The target is the cold-shock domain of human calcium-regulated heat-stable protein 1. Its binding site here consists of a short helical turn, the neighboring strands and the loops around them, and it mixes charged side chains with small hydrophobic patches.

Target sequence: VYKGVCKCFCRSKGHGFITPADGGPDIFLHISDVEGEYVPVEGDEVTYKMCSIPPKNEKLQAVEVVIT

The starting design is a helical minibinder of 86 residues: SEREQIEAARRLARRAVRKLRAYIRRLRKDGESFELVEAGLLSVGEYFDRWLLGYYEEYRSRALRDILEGYRRAFREILEELRRSQ

Backbone model:
Amino acid sequence: VYKGVCKCFCRSKGHGFITPADGGPDIFLHISDVEGEYVPVEGDEVTYKMCSIPPKNEKLQAVEVVIT
Amino acid sequence: SEREQIEAARRLARRAVRKLRAYIRRLRKDGESFELVEAGLLSVGEYFDRWLLGYYEEYRSRALRDILEGYRRAFREILEELRRSQ
Repeated sequence: VYKGVCKCFCRSKGHGFITPADGGPDIFLHISDVEGEYVPVEGDEVTYKMCSIPPKNEKLQAVEVVIT
Repeated sequence: SEREQIEAARRLARRAVRKLRAYIRRLRKDGESFELVEAGLLSVGEYFDRWLLGYYEEYRSRALRDILEGYRRAFREILEELRRSQ
């Protein structure tokens, strides 16, 4: 489980990015991977797991995102 | 395996319908404009459609086609409900 901060979230597109607490590049966040009915906003502290994006598995996205 | 992919796709389709409805409900509760809520529904709906289509394109089984079509019907129903509520 990783920690990060929601960098941005676009409601009309249903996605955004997380800035990882441990550094590294921003991680893609889609609303479909946020637990519950909460919609992330900039500044939210989150926990998440990472998953490869099929079929190429060259990029990562956040899954099981929980706003803390 | 094909069986595992069918089960995964079925779970995704059920989850997708629940998430679409929850997302719309939250955006409306927050007072977002109809235009924004509709855009969000279309964008998130397309995201799920692409994933389910991917399952069908991998194996092209009748079961995966039925799952995809069932999702598309549910999505259309949700979209129609939103547009009627304007």

All structures are computational models, and effects on binding are calculated from them rather than measured. The binder's first helix lies against target residues that include Ile31, Glu37 and Val39, while its second runs from the target's Ser12 past His30 to Pro54. Each new design is made from, and compared with, the best so far, called the reference.

The first design changes Tyr23 to Phe, Arg25 to Lys and Leu27 to Glu in the first helix, and Glu32 to Trp in the following loop. This variant is predicted to be a far weaker binder than the reference. It cannot be placed reliably on the target, so only the old contacts offer clues. Leu27 rests against the target's Arg11, Glu32 forms a salt bridge with that arginine, and Tyr23 hydrogen-bonds to its backbone, while Arg25 pairs with the target's Glu37. Disturbing several partners of Arg11 at once may explain the loss.

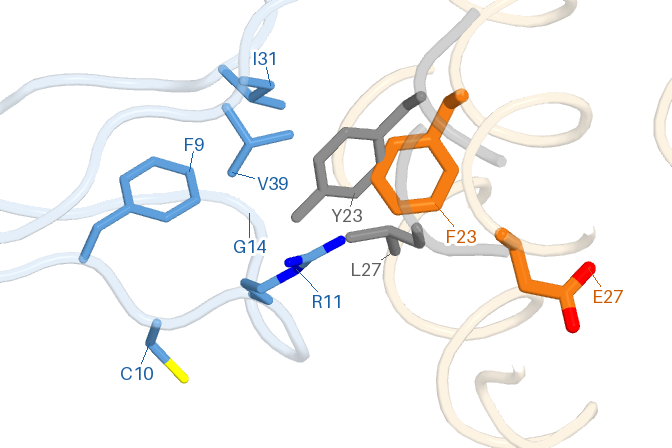
Tyr23 to Phe and Leu27 to Glu near target Arg11, Ile31 and Val39, with old side chains gray, new ones orange and target residues blue. Only one of the repeated predictions is pictured each time, with dashes for its possible hydrogen bonds; some don't hold up in repeat predictions, and the text doesn't count them.

Changing Glu4 to Ala, Arg26 to Val, Trp51 to His and Tyr55 to Trp makes predicted binding stronger. In the first helix, Arg26 holds a positive charge near the target's Arg11, whereas valine is neutral and fits against the target's Glu37 and Val39. In the second helix, Trp55 gains contact with the target's Pro54, which His51 now only grazes. Position 4 has no lasting contact. Less repulsion and a broad ring against proline may both help, but their effects cannot be separated. This design becomes the reference.

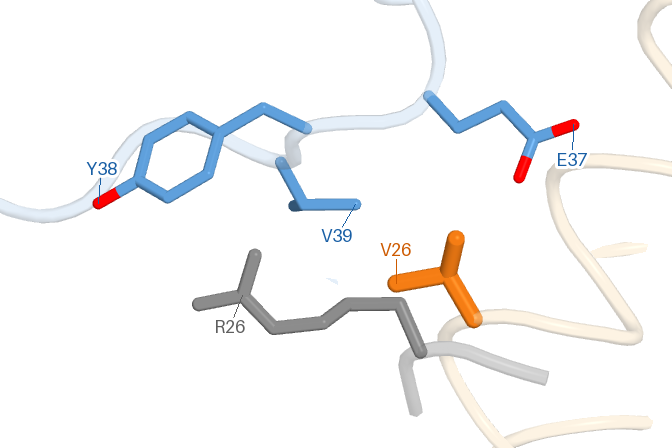
Arg26 to Val beside target Glu37, Tyr38 and Val39.

The Tyr23 to Phe variant looks like neither a better nor a worse binder in the model. Removing the hydroxyl ends the hydrogen bond to the backbone of the target's Arg11, but the ring lies against that residue and still meets Ile31 and Val39. The hydroxyl therefore seems dispensable. The reference keeps tyrosine.

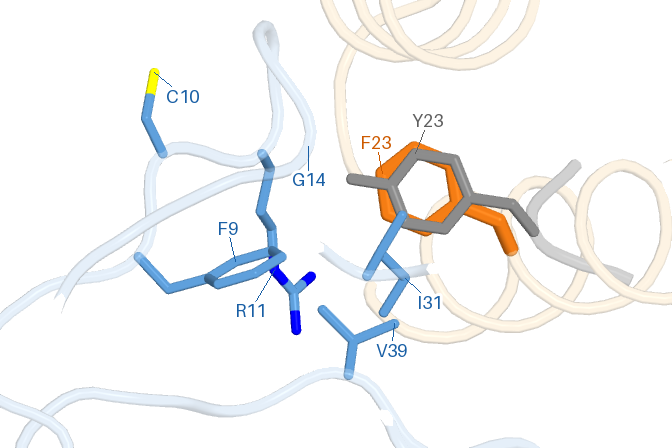
Tyr23 to Phe among target Arg11, Ile31 and Val39.

After Glu7 to Ala, Val44 to Ala, His51 to Gln and Trp55 to Tyr, the binder is expected to hold the target more loosely than the reference does. Val44, in the second helix, sits against the target's His30 and Ile31, and the shorter alanine scarcely reaches the surface. Tyr55 meets the target's Pro55 instead of Pro54, while positions 7 and 51 make little or no contact in either design. Lost packing at position 44 is a plausible cause.

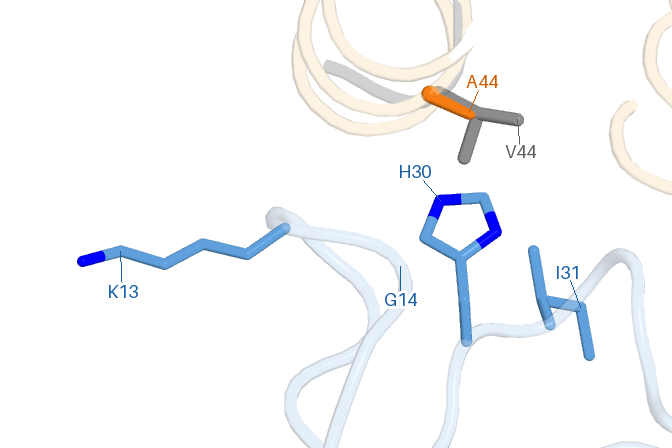
Val44 to Ala near target Lys13, His30 and Ile31.

The variant with Ala8 to Glu, Val44 to Ala and Arg60 to Pro is a weaker predicted binder than the reference. Positions 8 and 60 have no steady partner on the target, and Ala44 again loses close contact with the target's His30 and Ile31. A new salt bridge from binder Arg15 to target Asp33 apparently does not compensate. The repeated result suggests that valine's branched side chain matters.

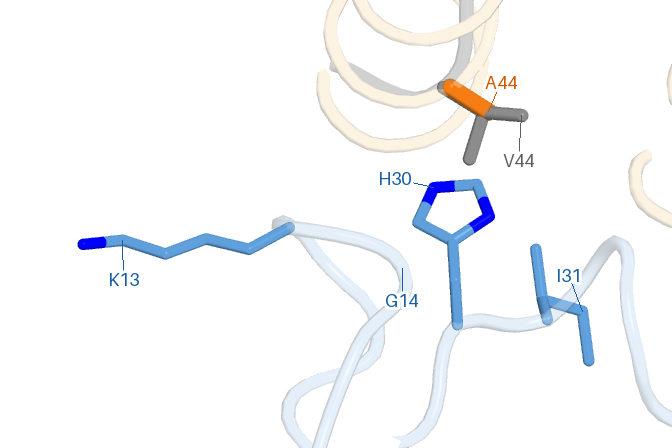
Val44 to Ala facing target Gly14, His30 and Ile31.

Substituting Lys19 to Ser, Tyr23 to Gly, Arg25 to Tyr and Val44 to Ser makes computed binding much weaker, and no dependable bound arrangement emerges. In the reference, Lys19 reaches out to hydrogen-bond with the backbone of the target's Val34 and Gly36. This design shortens that side chain and also removes the ring at 23, the charge at 25 and the hydrophobic group at 44. Any of these losses could contribute.

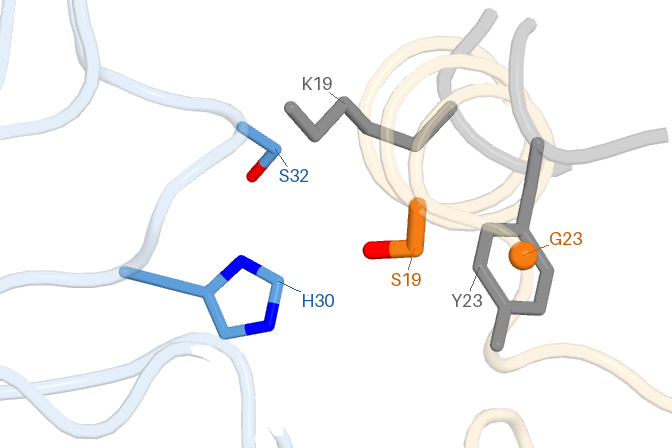
Lys19 to Ser and Tyr23 to Gly with target His30 and Ser32, the old binder superimposed on the new pose.

With Tyr23 to Gln, Val26 to Ile and Glu32 to Asp, the design looks like a far worse binder in the prediction, and its position on the target is uncertain. Glutamine puts a flexible polar group where a ring covers the target's Ile31 and Val39, which is probably a poor exchange. However, isoleucine also adds bulk near the target's Val39, and aspartate shortens the reach toward its Arg11.

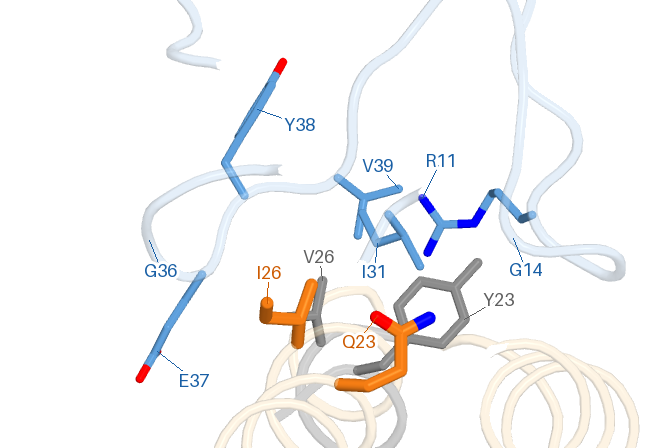
Tyr23 to Gln and Val26 to Ile near target Arg11, Ile31, Glu37 and Val39.

After Leu27 to Tyr, Gly40 to Ser and Tyr47 to Leu, the binder is predicted to hold on far more loosely. The model yields no trustworthy complex. In the reference, Tyr47 of the second helix lies against the target's His30 and hydrogen-bonds to its Gln61, and leucine offers neither a ring nor a hydroxyl. The larger residues at 27 and 40 might also crowd the target's Arg11 and Ser12.

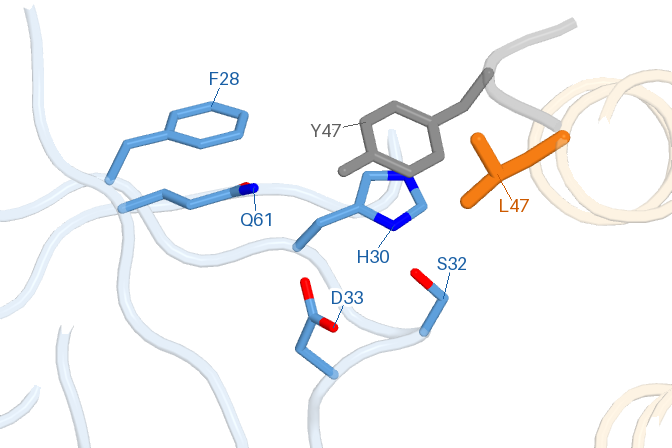
Tyr47 to Leu near target Phe28, His30 and Gln61.

The Gly54 to Asp variant is computed to be a stronger binder than the reference. Glycine, in the second helix, hardly reaches the target's Pro55, whereas aspartate rests against both Pro55 and Lys56. Binder Tyr23 also gains contact with target Gly14. Because the substitution stands alone, the gain belongs to it, probably through added packing and perhaps through attraction to the lysine. Asp54 is carried into the new reference.

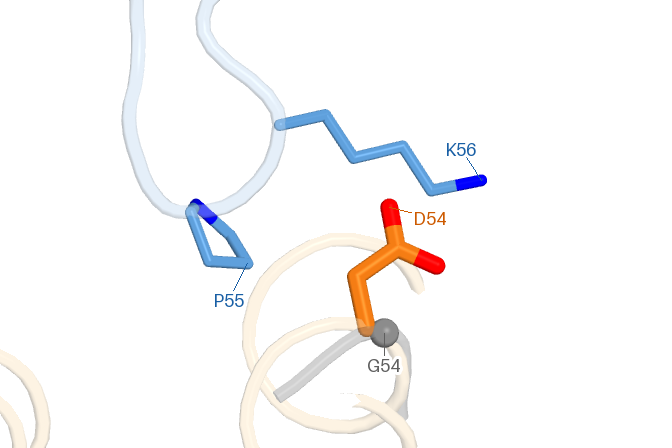
Gly54 to Asp beside target Pro55 and Lys56.

Combining Val17 to Pro, Tyr23 to Phe and Gly40 to Ala makes modelled binding stronger. Phe23 gives up its hydrogen bond but adds packing against the target's Phe9 and Arg11. Ala40 keeps a backbone hydrogen bond with the target's Ser12 and now also packs against it. Pro17 makes no lasting target contact, and proline usually strains a helix, so its role is unclear. Since Phe23 alone was neutral earlier, the gain may depend on the other substitutions or on the combination. All three enter the reference.

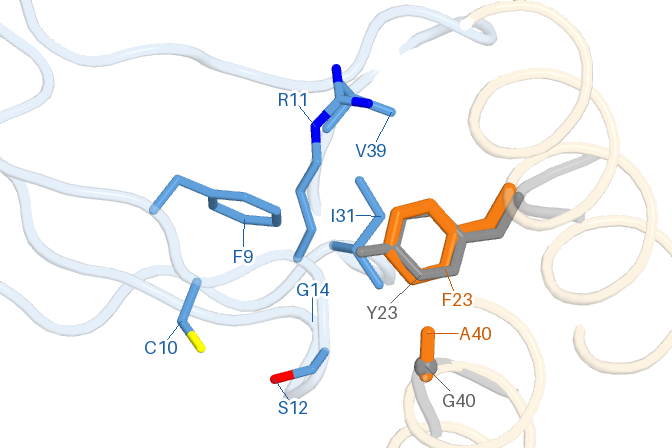
Tyr23 to Phe and Gly40 to Ala with target Phe9, Arg11, Ser12, Ile31 and Val39.

The Glu7 to Ala variant looks no better and no worse than the reference in predicted binding. Neither side chain at this first-helix position steadily touches the target, which fits the result. The substitution is not kept.

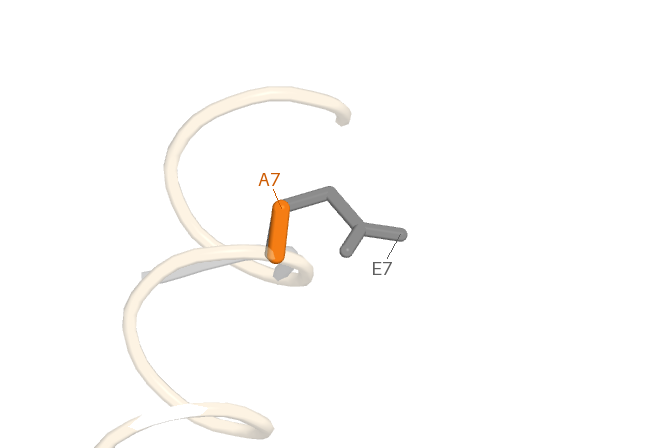
Glu7 to Ala, with no target residue near enough to draw.

After Val44 to Ala, His51 to Gln and Asp54 to Ala, the binder's predicted hold is much looser. In the current reference, His51 contacts the target's Ile53 and hydrogen-bonds to the backbone of its Pro54, while glutamine only brushes the surface. Ala54 keeps the target's Pro55 but loses Lys56, and Ala44 withdraws from the target's His30 and Ile31. Weakening several points along one helix may account for the size of the drop.

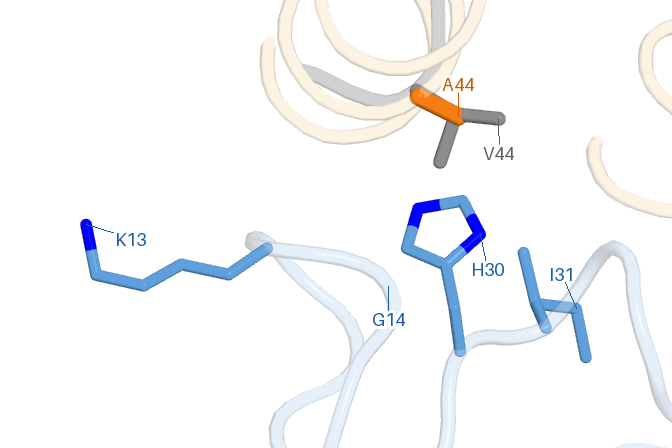
Val44 to Ala with target Lys13, Gly14, His30 and Ile31.

The design with Leu36 to His, Tyr47 to Ser and Trp55 to Phe is expected to be a far weaker binder. His36 loses leucine's packing against the target's Arg11 and Ser12. Ser47 hydrogen-bonds to the target's His30, but lacks tyrosine's ring contact there and its bond to Gln61. Binder Phe23 also loses part of its packing. Phe55 still meets both target prolines, so positions 36 and 47 are the likelier causes.

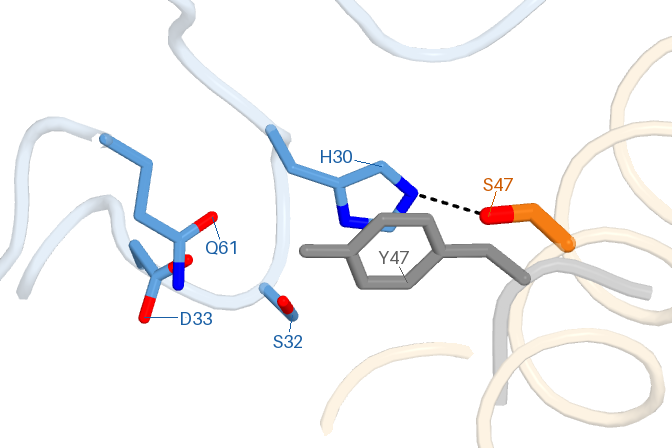
Tyr47 to Ser near target His30, Ser32, Asp33 and Gln61.

Changing Glu46 to Ala, Phe48 to Leu and Trp55 to Tyr leaves predicted binding about the same. Position 46 has no steady contact, Leu48 retains little of phenylalanine's contact with the target's Ser32, and Tyr55 still covers the target's Pro54 and Pro55. A new salt bridge between binder Asp54 and target Lys56 may offset losses elsewhere. The reference is unchanged.

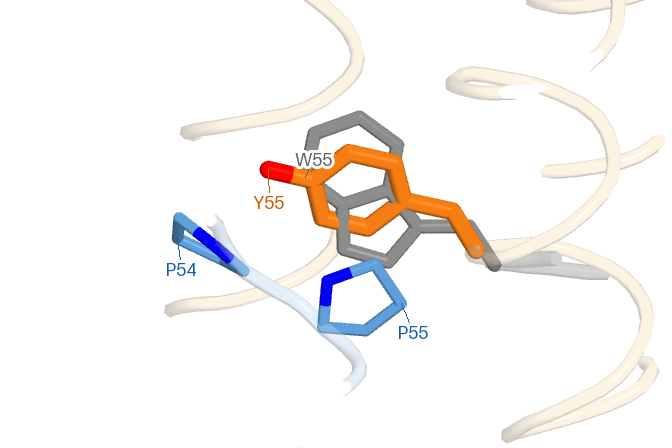
Trp55 to Tyr beside target Pro54 and Pro55.

The variant carrying Glu2 to Met, Gln5 to Glu, Arg14 to Glu and Val44 to Ala looks like a worse binder in the model. The first three positions touch the target faintly or not at all, although their charges change. Ala44 once more falls short of the target's His30 and Ile31, and binder Phe23 and Ala40 lose some contacts too. Alanine at 44 is never tested alone, but every design containing it falls behind its reference.

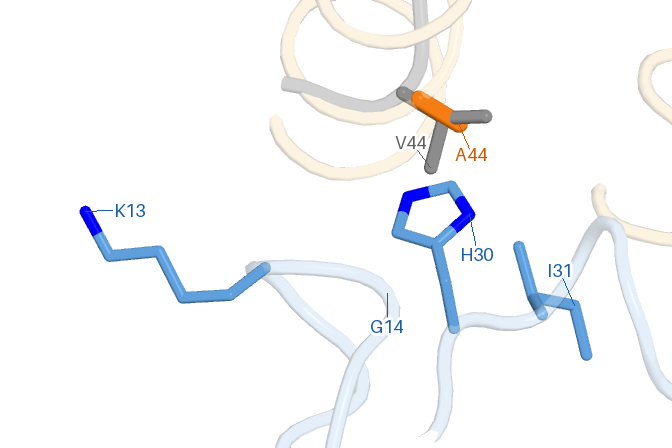
Val44 to Ala opposite target His30 and Ile31.

After Phe23 to Tyr, Val26 to Arg and Trp55 to Tyr, the binder is predicted to hold on about as tightly as the reference, which is retained. All three restore starting residues. Tyr23 regains its bond to the backbone of the target's Arg11, and Tyr55 keeps contact with the target's Pro55. Arg26 again approaches the target's Arg11, but also hydrogen-bonds to the backbone of its Glu37, which may balance the repulsion. The result cautions against crediting the earlier gain to Val26 or Trp55 alone.

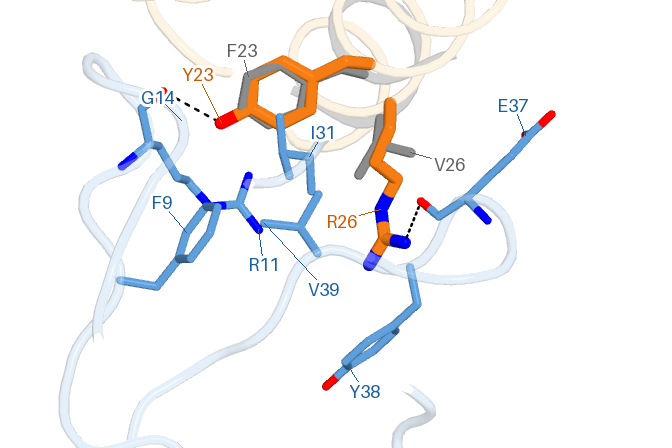
Phe23 to Tyr and Val26 to Arg near target Phe9, Arg11, Glu37, Tyr38 and Val39.

The Asp54 to Gln variant is essentially no different from the reference in computed binding, and it is not adopted. Neutral glutamine lies against the target's Pro55 and Lys56 just as aspartate does. This suggests that the advantage over glycine comes more from reaching that loop than from carrying a negative charge.

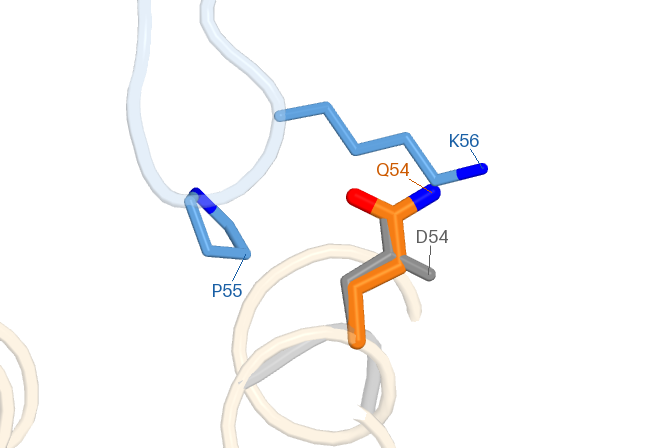
Asp54 to Gln beside target Pro55 and Lys56.

The best design overall carries Glu4 to Ala, Val17 to Pro, Tyr23 to Phe, Arg26 to Val, Gly40 to Ala, Trp51 to His, Gly54 to Asp and Tyr55 to Trp. It is predicted to bind far better than the starting design, and its interface is modelled with confidence.

Final sequence: SERAQIEAARRLARRAPRKLRAFIRVLRKDGESFELVEAALLSVGEYFDRHLLDWYEEYRSRALRDILEGYRRAFREILEELRRSQ

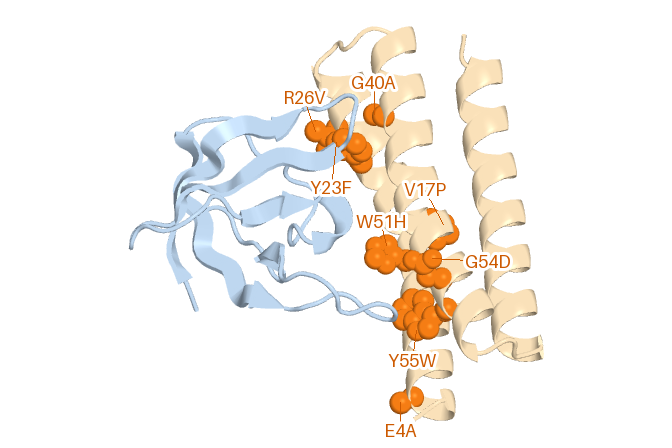
The whole final complex, with the target pale blue, the binder pale orange and side chains that differ from the start as orange spheres.

Against this target, the predictions favor a well-packed center: phenylalanine or tyrosine at binder position 23 against the target's Ile31 and Val39, valine at 44 against its His30 and Ile31, and tyrosine at 47 reaching its His30 and Gln61. Around that center, the favored designs keep Lys19 bonded to the target's backbone, Arg25 paired with its Glu37, and Asp30 and Glu32 paired with its Arg11, which binder Leu27 and Leu36 also flank. They have glycine or alanine at 40, close to the target's Ser12. At the target's proline loop, they favor a side chain at binder position 54 long enough to reach Lys56, charged or not, alongside His51 and an aromatic residue at 55.

The predictions disfavor designs that shrink binder Val44, remove the ring at 23 or 47, or disturb several partners of the target's Arg11 together, although these warnings all rest on substitutions made in combination.